Mutating a nanobody against an actinomycete flavin reductase

The nanobody covers a patch of the flavin reductase made of exposed β-strands, the end of a helix and the neighboring loops. Charged, polar and nonpolar side chains lie close together there.

Target sequence: MFRRVVGRFATGVAIVTTVDDGVDHAMTVNAFTSVSLDPLLVMFCAERTARFHDTVLASGTWAVSVLPDGLRAASEHLATRGRPIAGQLDGYRVHRGPVTGAPVLSEALAAVECRTHAVHPAGDHSIVVGEVLSLDVPNPDAEPLIFHDGRYRRIAR

Starting nanobody: QVKLQESGGGLVQPGESLTLSCAVSVRISRIYTAGWYRQAPGKQREMVASINKKGSAIYLDSVKGRFTVSRDNTKNTVKLQMNSLKPEDTAIYYCNALALPGGVAENYWGQGTQVTVSS

Co-folded model of the target and the binder:
């Protein structure tokens, strides 16, 4: 019904990351988009009951790693509620964002670092708007992971 | 409505120090992040420093090691200590805060204070 209808809109998949008290936190999103060119703004939506929601608000800075098609398993793991807090990013190559210190997936096809610009409550989610502090295309030849009809897909060759 | 008032700007010689202060009209404990931006003539506004509720700070690369941002909950202020000032630090400096006065967290800005480092 609602999920079926909105799932007809194909999206990329991203991991939003932050660091809080020296601990890395991560969450899969597909509700990520550009918002503004002046200032440079992006947004994602965070479920208000997810542990990540309060953590990312407390830290105030975060990164977004746009996933290549080879990282479906990372997407599935970091979307799973109840996953252990410690070691969420173990098994994936990460580096520190040079501005925020937030972990960035080294295999990402695109990455941004943000400072939170605004937070809007919206039903069971918050819209988290970020001012872009850094931009990178670390893997320009990577193909994106796609989400469509509730399934992971890839761009046809 | 959140109001921010900067003070401490002025004219200094290269290598000198200034402390900017920003008075915040709400309890600073209700501020998610606070910080300082600057804008030089003909340039875009840039983030200089940002500090969160827990005191974790990030800095523009060109000021790292020279500038320190802090927040003082007892005085309800955000400060920027600027050491080893250079002519390229000349700009209007703006205090900024992400605050939640009415259920929405939004950025608030001060009017700005001029810092001039003579060449």
């Amino acid at each position: 019904m609602f999920r079926r209808v909105v799932g007809r809109f194909a999206t990329g998949v991203a991991i939003v990351t932050t660091v809080d008290d020296g601990v890395d936190h991560a969450m899969t999103v597909n509700a990520f988009t550009s918002v503004s060119l002046d200032p440079l703004l992006v947004m994602f939506c965070a479920e208000r009951t997810a542990r990540f929601h309060d953590t990312v608000l407390a830290s105030g800075t975060w990164a977004v790693s746009v996933l290549p098609d080879g990282l479906r398993a990372a997407s599935e793991h970091l979307a799973t509620r109840g996953r252990p807090i410690a070691g969420q990013l173990d098994g994936y190559r990460v580096h520190r964002g040079p501005v925020t210190g937030a972990p960035v997936l080294s295999e990402a096809l695109a990455a941004v670092e943000c400072r939170t610009h605004a937070v809007h409550p919206a039903g069971d989610h918050s819209i988290v708007v970020g001012e872009v502090l850094s931009l990178d295309v670390p893997n320009p030849d990577a193909e994106p992971l796609i989400f469509h009809d509730g399934r992971y897909r890839r761009i046809a060759r | 409505q959140v109001k921010l008032q900067e003070s401490g700007g002025g004219l200094v010689q290269p290598g000198e120090s200034l402390t900017l202060s920003c008075a915040v009209s709400v309890r600073i404990s209700r501020i998610y992040t606070a910080g300082w931006y600057r804008q030089a003539p003909g340039k875009q506004r840039e983030m200089v420093a940002s500090i969160n509720k827990k005191g974790s700070a990030i800095y523009l690369d060109s000021v790292k090691g020279r500038f320190t941002v802090s927040r003082d909950n007892t005085k309800n202020t955000v400060k920027l200590q600027m050491n080893s000032l250079k002519p390229e630090d000349t700009a209007i400096y703006y205090c900024n805060a992400l605050a939640l006065p009415g259920g929405v967290a939004e950025n608030y800005w001060g009017q700005g204070t001029q810092v001039t480092v003579s060449s």

Numbering runs sequentially along each chain rather than by an antibody scheme. All structures and effects on binding here are computed, and none has been tested by experiment.

At the start, the nanobody's Thr33, Tyr37, Ser50 and Asn96 hydrogen-bond to target Arg115. Of its three binding loops, CDR1 and CDR2 lie by the helix end, while CDR3 follows the target strand from Thr116 to His120. Each candidate mutates the parent, meaning the best design so far, and is compared with it.

1. Computed against the parent, G35A with N107Y is strongly negative for binding. The model cannot place this candidate reliably. In the parent, Gly35 in CDR1 grazes target Arg115, and Asn107 in CDR3 hydrogen-bonds to the backbone and side chain of target His117. Both replacements add bulk, and either could cause crowding.

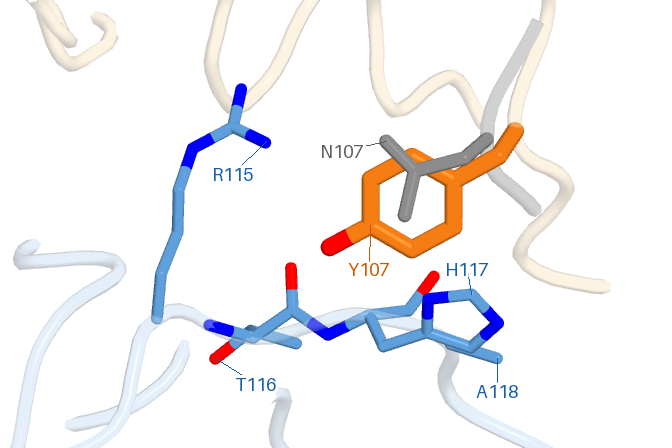
N107Y overlaid on the parent's pose near target Arg115 and His117, with the old side chain gray, the new one orange and target residues blue. The close-ups each come from a single predicted structure, whose polar contacts are dashed; the discussion ignores those that don't recur across predictions.

2. Under A105M and N107E, predicted binding is essentially unaffected. Met105 in CDR3 keeps alanine's backbone hydrogen bond and side-chain contact with target Val119. Glu107 gains a salt bridge to target Arg115, but loses the bond to the His117 backbone and approaches the like-charged Glu131. These effects may cancel, and the parent stays.

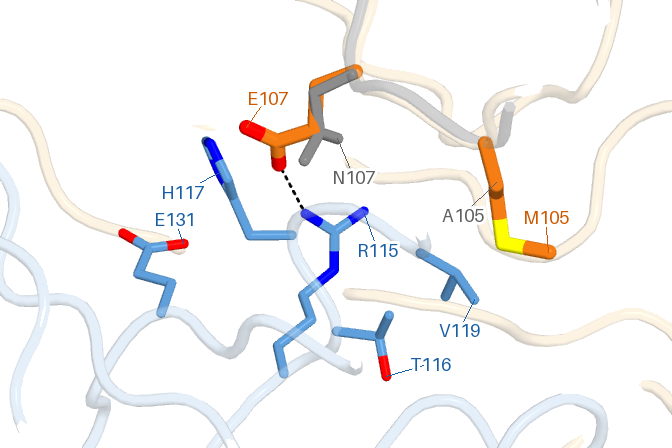
N107E and A105M with target Arg115, His117, Val119 and Glu131.

3. There is reason to expect that Y32F makes binding neither stronger nor weaker. Tyr32 in CDR1 only brushes target Leu57, and phenylalanine finds no lasting contact. The hydroxyl seems to contribute little, and the mutation is not kept.

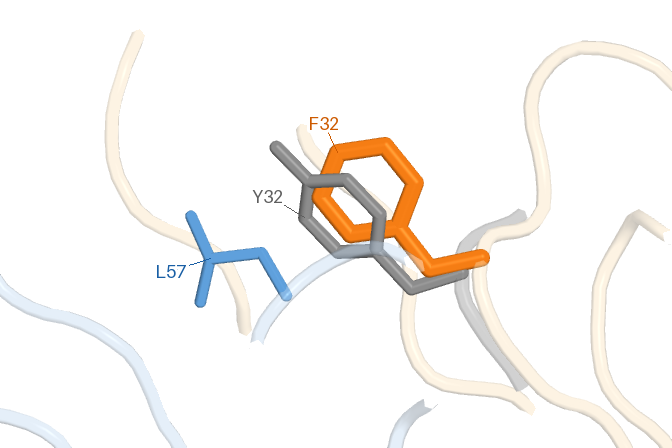
Y32F beside target Leu57.

4. Against the target, the G35L and N52G form is predicted to perform far worse than the parent. No dependable complex emerges. Leucine may not fit beside target Arg115, while glycine removes the CDR2 side chain that lies against target Ser59 and hydrogen-bonds to its backbone. Either could account for the loss.

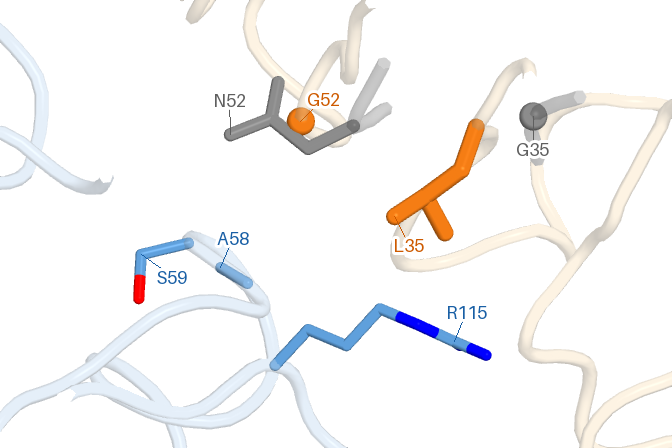
N52G and G35L with target Ala58, Ser59 and Arg115.

5. Computed against the parent, I28L with N107D is negative for binding. Position 28 in CDR1 has no steady target contact either way. Asp107 forms a salt bridge to target Arg115, but gives up the backbone bond and close fit at His117. The nanobody's Ser50 and Asn96 also lose their bonds to Arg115, so the new charge may disturb more than it adds.

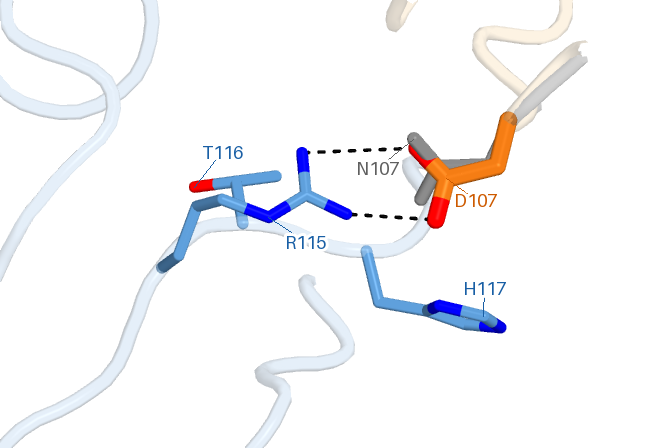
N107D with target Arg115, Thr116 and His117.

6. Under N96Y and A105L, predicted binding is much worse. The nanobody's position on the target becomes uncertain. Tyrosine replaces a compact CDR3 residue that hydrogen-bonds to target Arg115, and leucine enlarges the side chain facing target Val119. Since methionine was tolerated at 105, the tyrosine is the likelier cause.

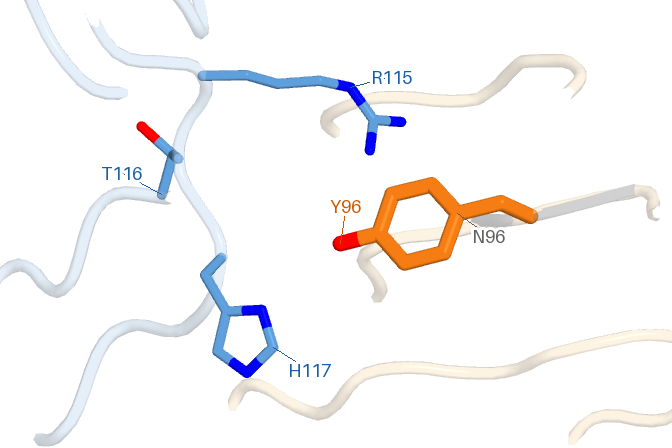
N96Y overlaid on the parent's pose, with target Arg115, Thr116 and His117.

7. There is reason to expect that S50P with L98W makes binding far weaker. The model settles on no clear arrangement. Proline removes a CDR2 hydroxyl that bonds to target Arg115 and may distort the backbone. Tryptophan may be too large where Leu98 in CDR3 rests on target Thr116.

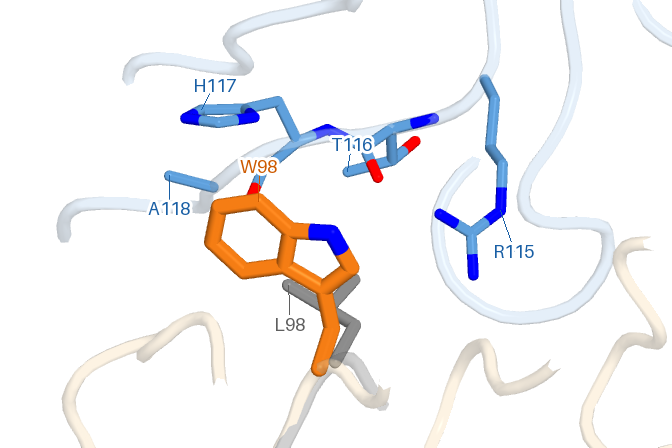
L98W overlaid on the parent's pose, with target Arg115 through Ala118.

8. Against the target, the G103Y and E106Q form is predicted to perform on a par with the parent. In CDR3, Tyr103 lies against target Pro121, which glycine hardly reaches, while position 106 stays at the fringe near target His117. There appears to be room for a ring at 103, but the pair brings no clear gain and is dropped.

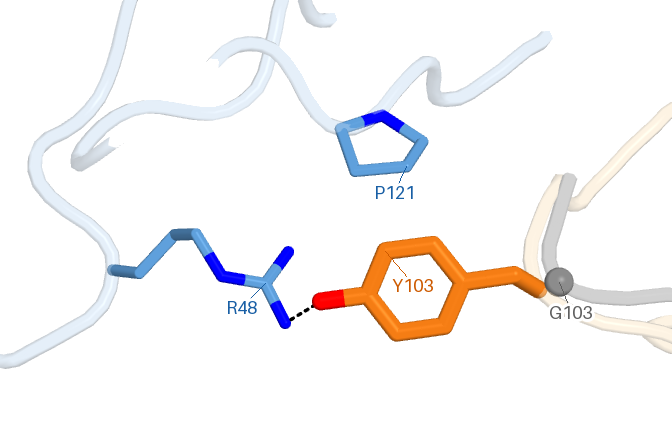
G103Y with target Arg48 and Pro121.

9. Computed against the parent, T33R with V104I is strongly negative for binding. No trustworthy pose is found. Thr33 in CDR1 touches target Gly60 and bonds to Arg115, so arginine would put a long, positive side chain beside another. That seems more disruptive than slightly enlarging Val104 in CDR3 against target His120, though neither is tested alone.

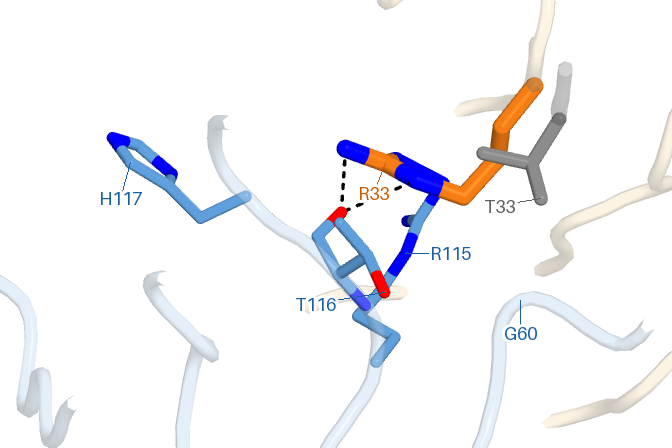
T33R with target Gly60, Arg115 and His117.

10. Under I58F and N96M, predicted binding is far worse. The complex cannot be modeled with confidence. Ile58 in CDR2 nestles among target Thr61, Val99 and Thr100, where a rigid ring might fit poorly. Methionine at 96 cannot reproduce asparagine's hydrogen bond to target Arg115.

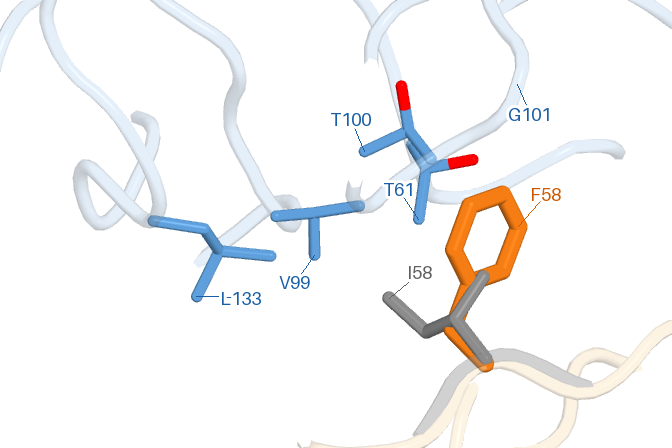
I58F overlaid on the parent's pose, with target Thr61, Val99, Thr100 and Leu133.

11. There is reason to expect that N96Y with L98R makes binding much weaker. The binding mode is unresolved. Arginine replaces the leucine on target Thr116 and brings positive charge near Arg115. Every candidate that replaces Asn96 has now fared badly, which suggests that it matters, although each carries a second mutation.

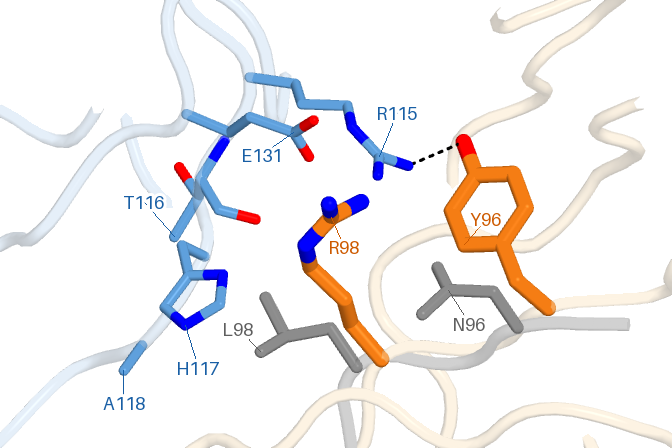
L98R and N96Y with target Arg115, Thr116 and Glu131.

12. Against the target, the G35R form is predicted to perform far worse than the parent. This mutation alone leaves the model without a credible pose. Charge repulsion from target Arg115 may contribute, but the candidates with uncharged alanine and leucine here also fared badly. Lack of space is the simplest explanation that fits them all.

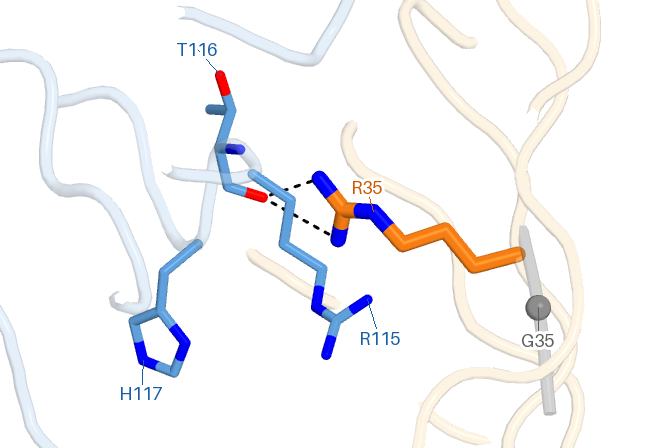
G35R with target Arg115, Thr116 and His117.

13. Computed against the parent, N52Y with G103M is strongly negative for binding. The nanobody has no well-defined placement. Position 103, near target Pro121, has already accommodated tyrosine, so suspicion falls on position 52. Like glycine earlier, tyrosine there probably cannot reproduce asparagine's bond to the backbone of target Ser59.

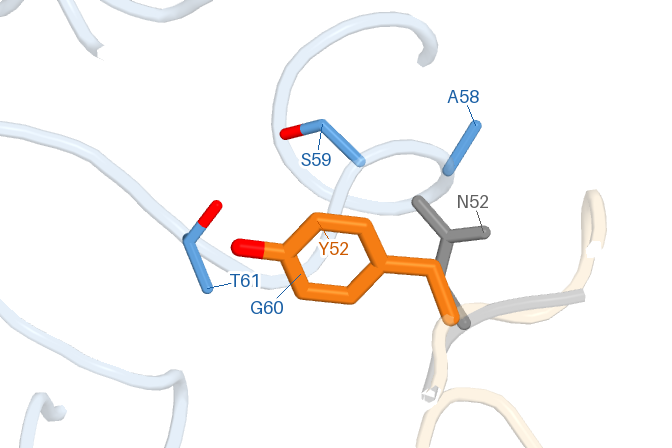
N52Y overlaid on the parent's pose, with target Ala58 through Thr61.

14. Under A105L, predicted binding is better, and this candidate becomes the parent. Leucine keeps the backbone bond and side-chain contact with target Val119, while the nanobody's Thr33 loses its contacts with target Gly60 and Arg115. These changes do not explain the gain, though leucine may cover more nonpolar surface than alanine. The result also points to N96Y as the problem in candidate 6.

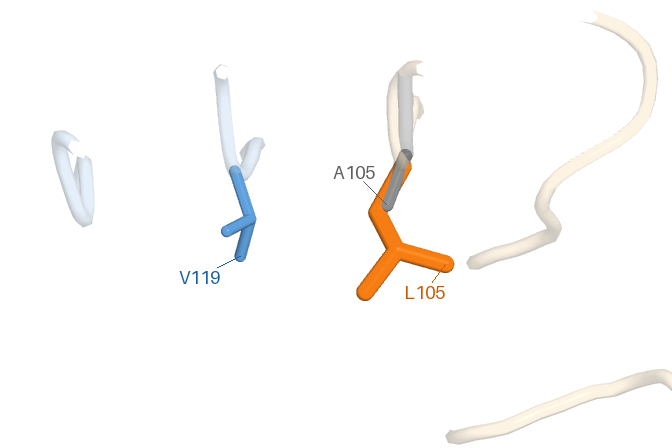
A105L beside target Val119.

15. There is reason to expect that P101V with V104S makes binding stronger. Both CDR3 mutations are carried forward. Position 101 has no lasting target contact before or after. Ser104 trades valine's fit against target His120 for glancing contacts with Val119, His120 and Pro121, and the nanobody's Thr33 regains its bond to target Arg115. The loop may settle more comfortably, but the contacts offer no clear explanation.

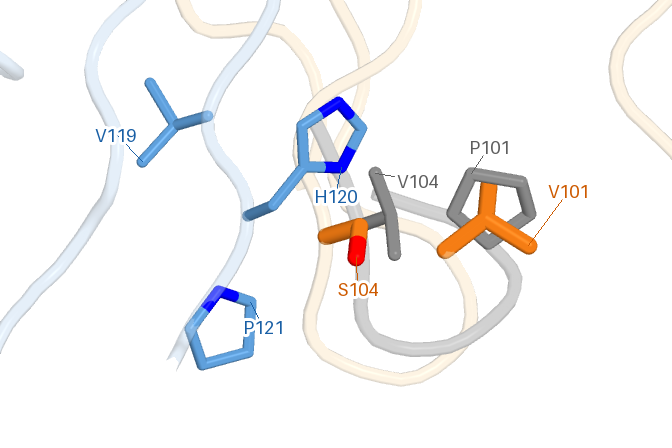
V104S and P101V with target Val119, His120 and Pro121.

16. Against the target, the G103E and E106L form is predicted to perform better than the parent, and replaces it. Glu103 reaches target Arg48 and forms a salt bridge that glycine cannot make, while Leu106 only skims target His120. The nanobody's Tyr37 now presses against target Arg115, and Thr33 loses its bond there again. The salt bridge is a plausible source of the gain, but its effect is not isolated.

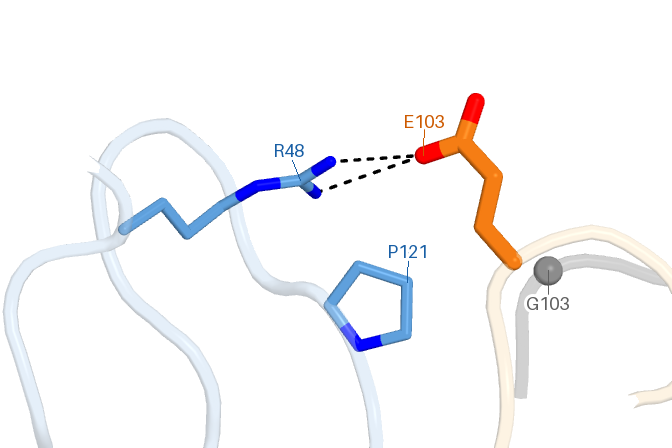
G103E with target Arg48 and Pro121.

17. Computed against the parent, I58E with L105M is strongly negative for binding. Met105 preserves the contacts that leucine makes in this parent, with target Leu57 and Val119. Glu58 loses target Thr61 and Val99, keeping only Thr100, and the nanobody's Tyr32, Tyr37 and Lys54 each lose some contact. Placing a charge in isoleucine's largely nonpolar niche is the likelier cause.

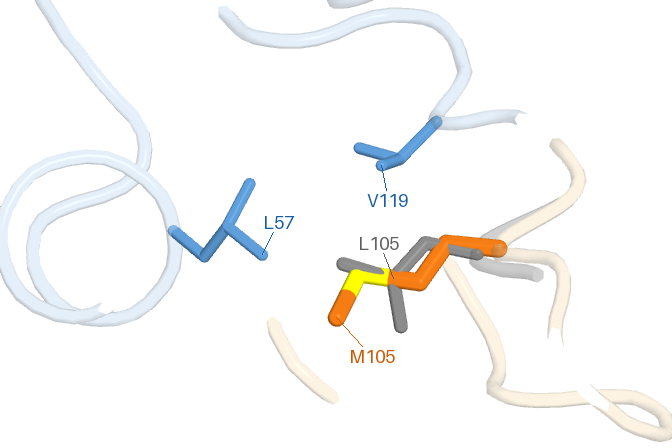
L105M with target Leu57 and Val119.

18. Under L106Q and N107Y, predicted binding is worse. Position 106 remains peripheral. Tyr107 hydrogen-bonds to target Arg115 and Glu131, but loses asparagine's bonds to His117, and the nanobody's Tyr37 no longer rests against Arg115. As with the acidic replacements at 107, new contacts with Arg115 come with no net benefit.

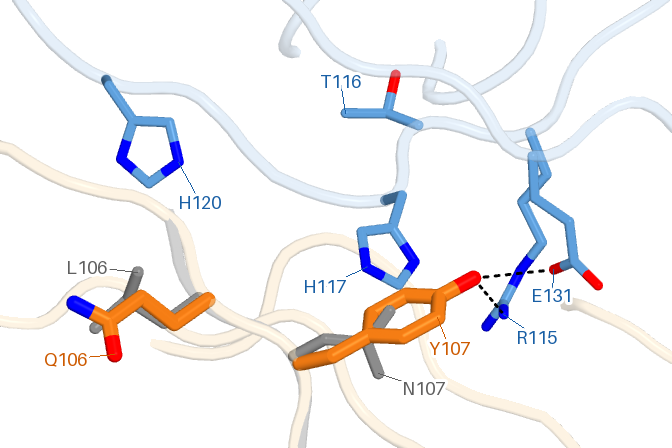
N107Y and L106Q with target Arg115, His117, His120 and Glu131.

The best design overall is candidate 16, which carries P101V, G103E, V104S, A105L and E106L, all in CDR3. Its modeled interface is confident, and it is predicted to bind far better than the starting nanobody.

Final nanobody: QVKLQESGGGLVQPGESLTLSCAVSVRISRIYTAGWYRQAPGKQREMVASINKKGSAIYLDSVKGRFTVSRDNTKNTVKLQMNSLKPEDTAIYYCNALALVGESLLNYWGQGTQVTVSS

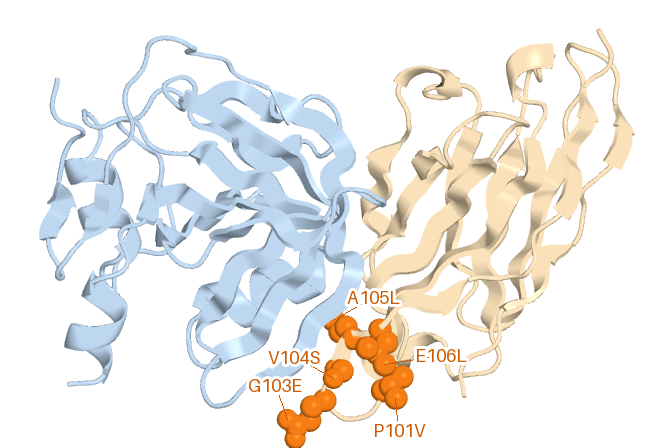
The final complex, with the target pale blue, the nanobody pale orange and side chains that differ from the start as orange spheres.

For this target, the predictions favor neutral hydrogen-bonding partners around its Arg115: the nanobody's Tyr37, Ser50 and Asn96, with room left by Gly35. Along the target strand, they favor Leu98 on Thr116, Asn107 bonded to His117, and leucine at nanobody position 105, which pairs its backbone with target Val119 and covers Val119 and Leu57. An acidic residue at nanobody position 103 suits target Arg48.

Elsewhere, the favored design keeps Asn52 on the backbone of target Ser59, a positive Lys54 by target Asp20 and Asp21, and a nonpolar Ile58 among target Thr61, Val99 and Thr100. The nanobody's Tyr32 and Met47 rest on target Leu57 and Leu133, respectively, and its Lys64 bonds to the backbone of target Pro98.

The predictions argue against adding bulk or positive charge near target Arg115, putting a charge at nanobody position 58, or replacing its asparagines at 52, 96 and 107, although most of that evidence comes from paired mutations. The most promising room for change lies in CDR3, between positions 101 and 106.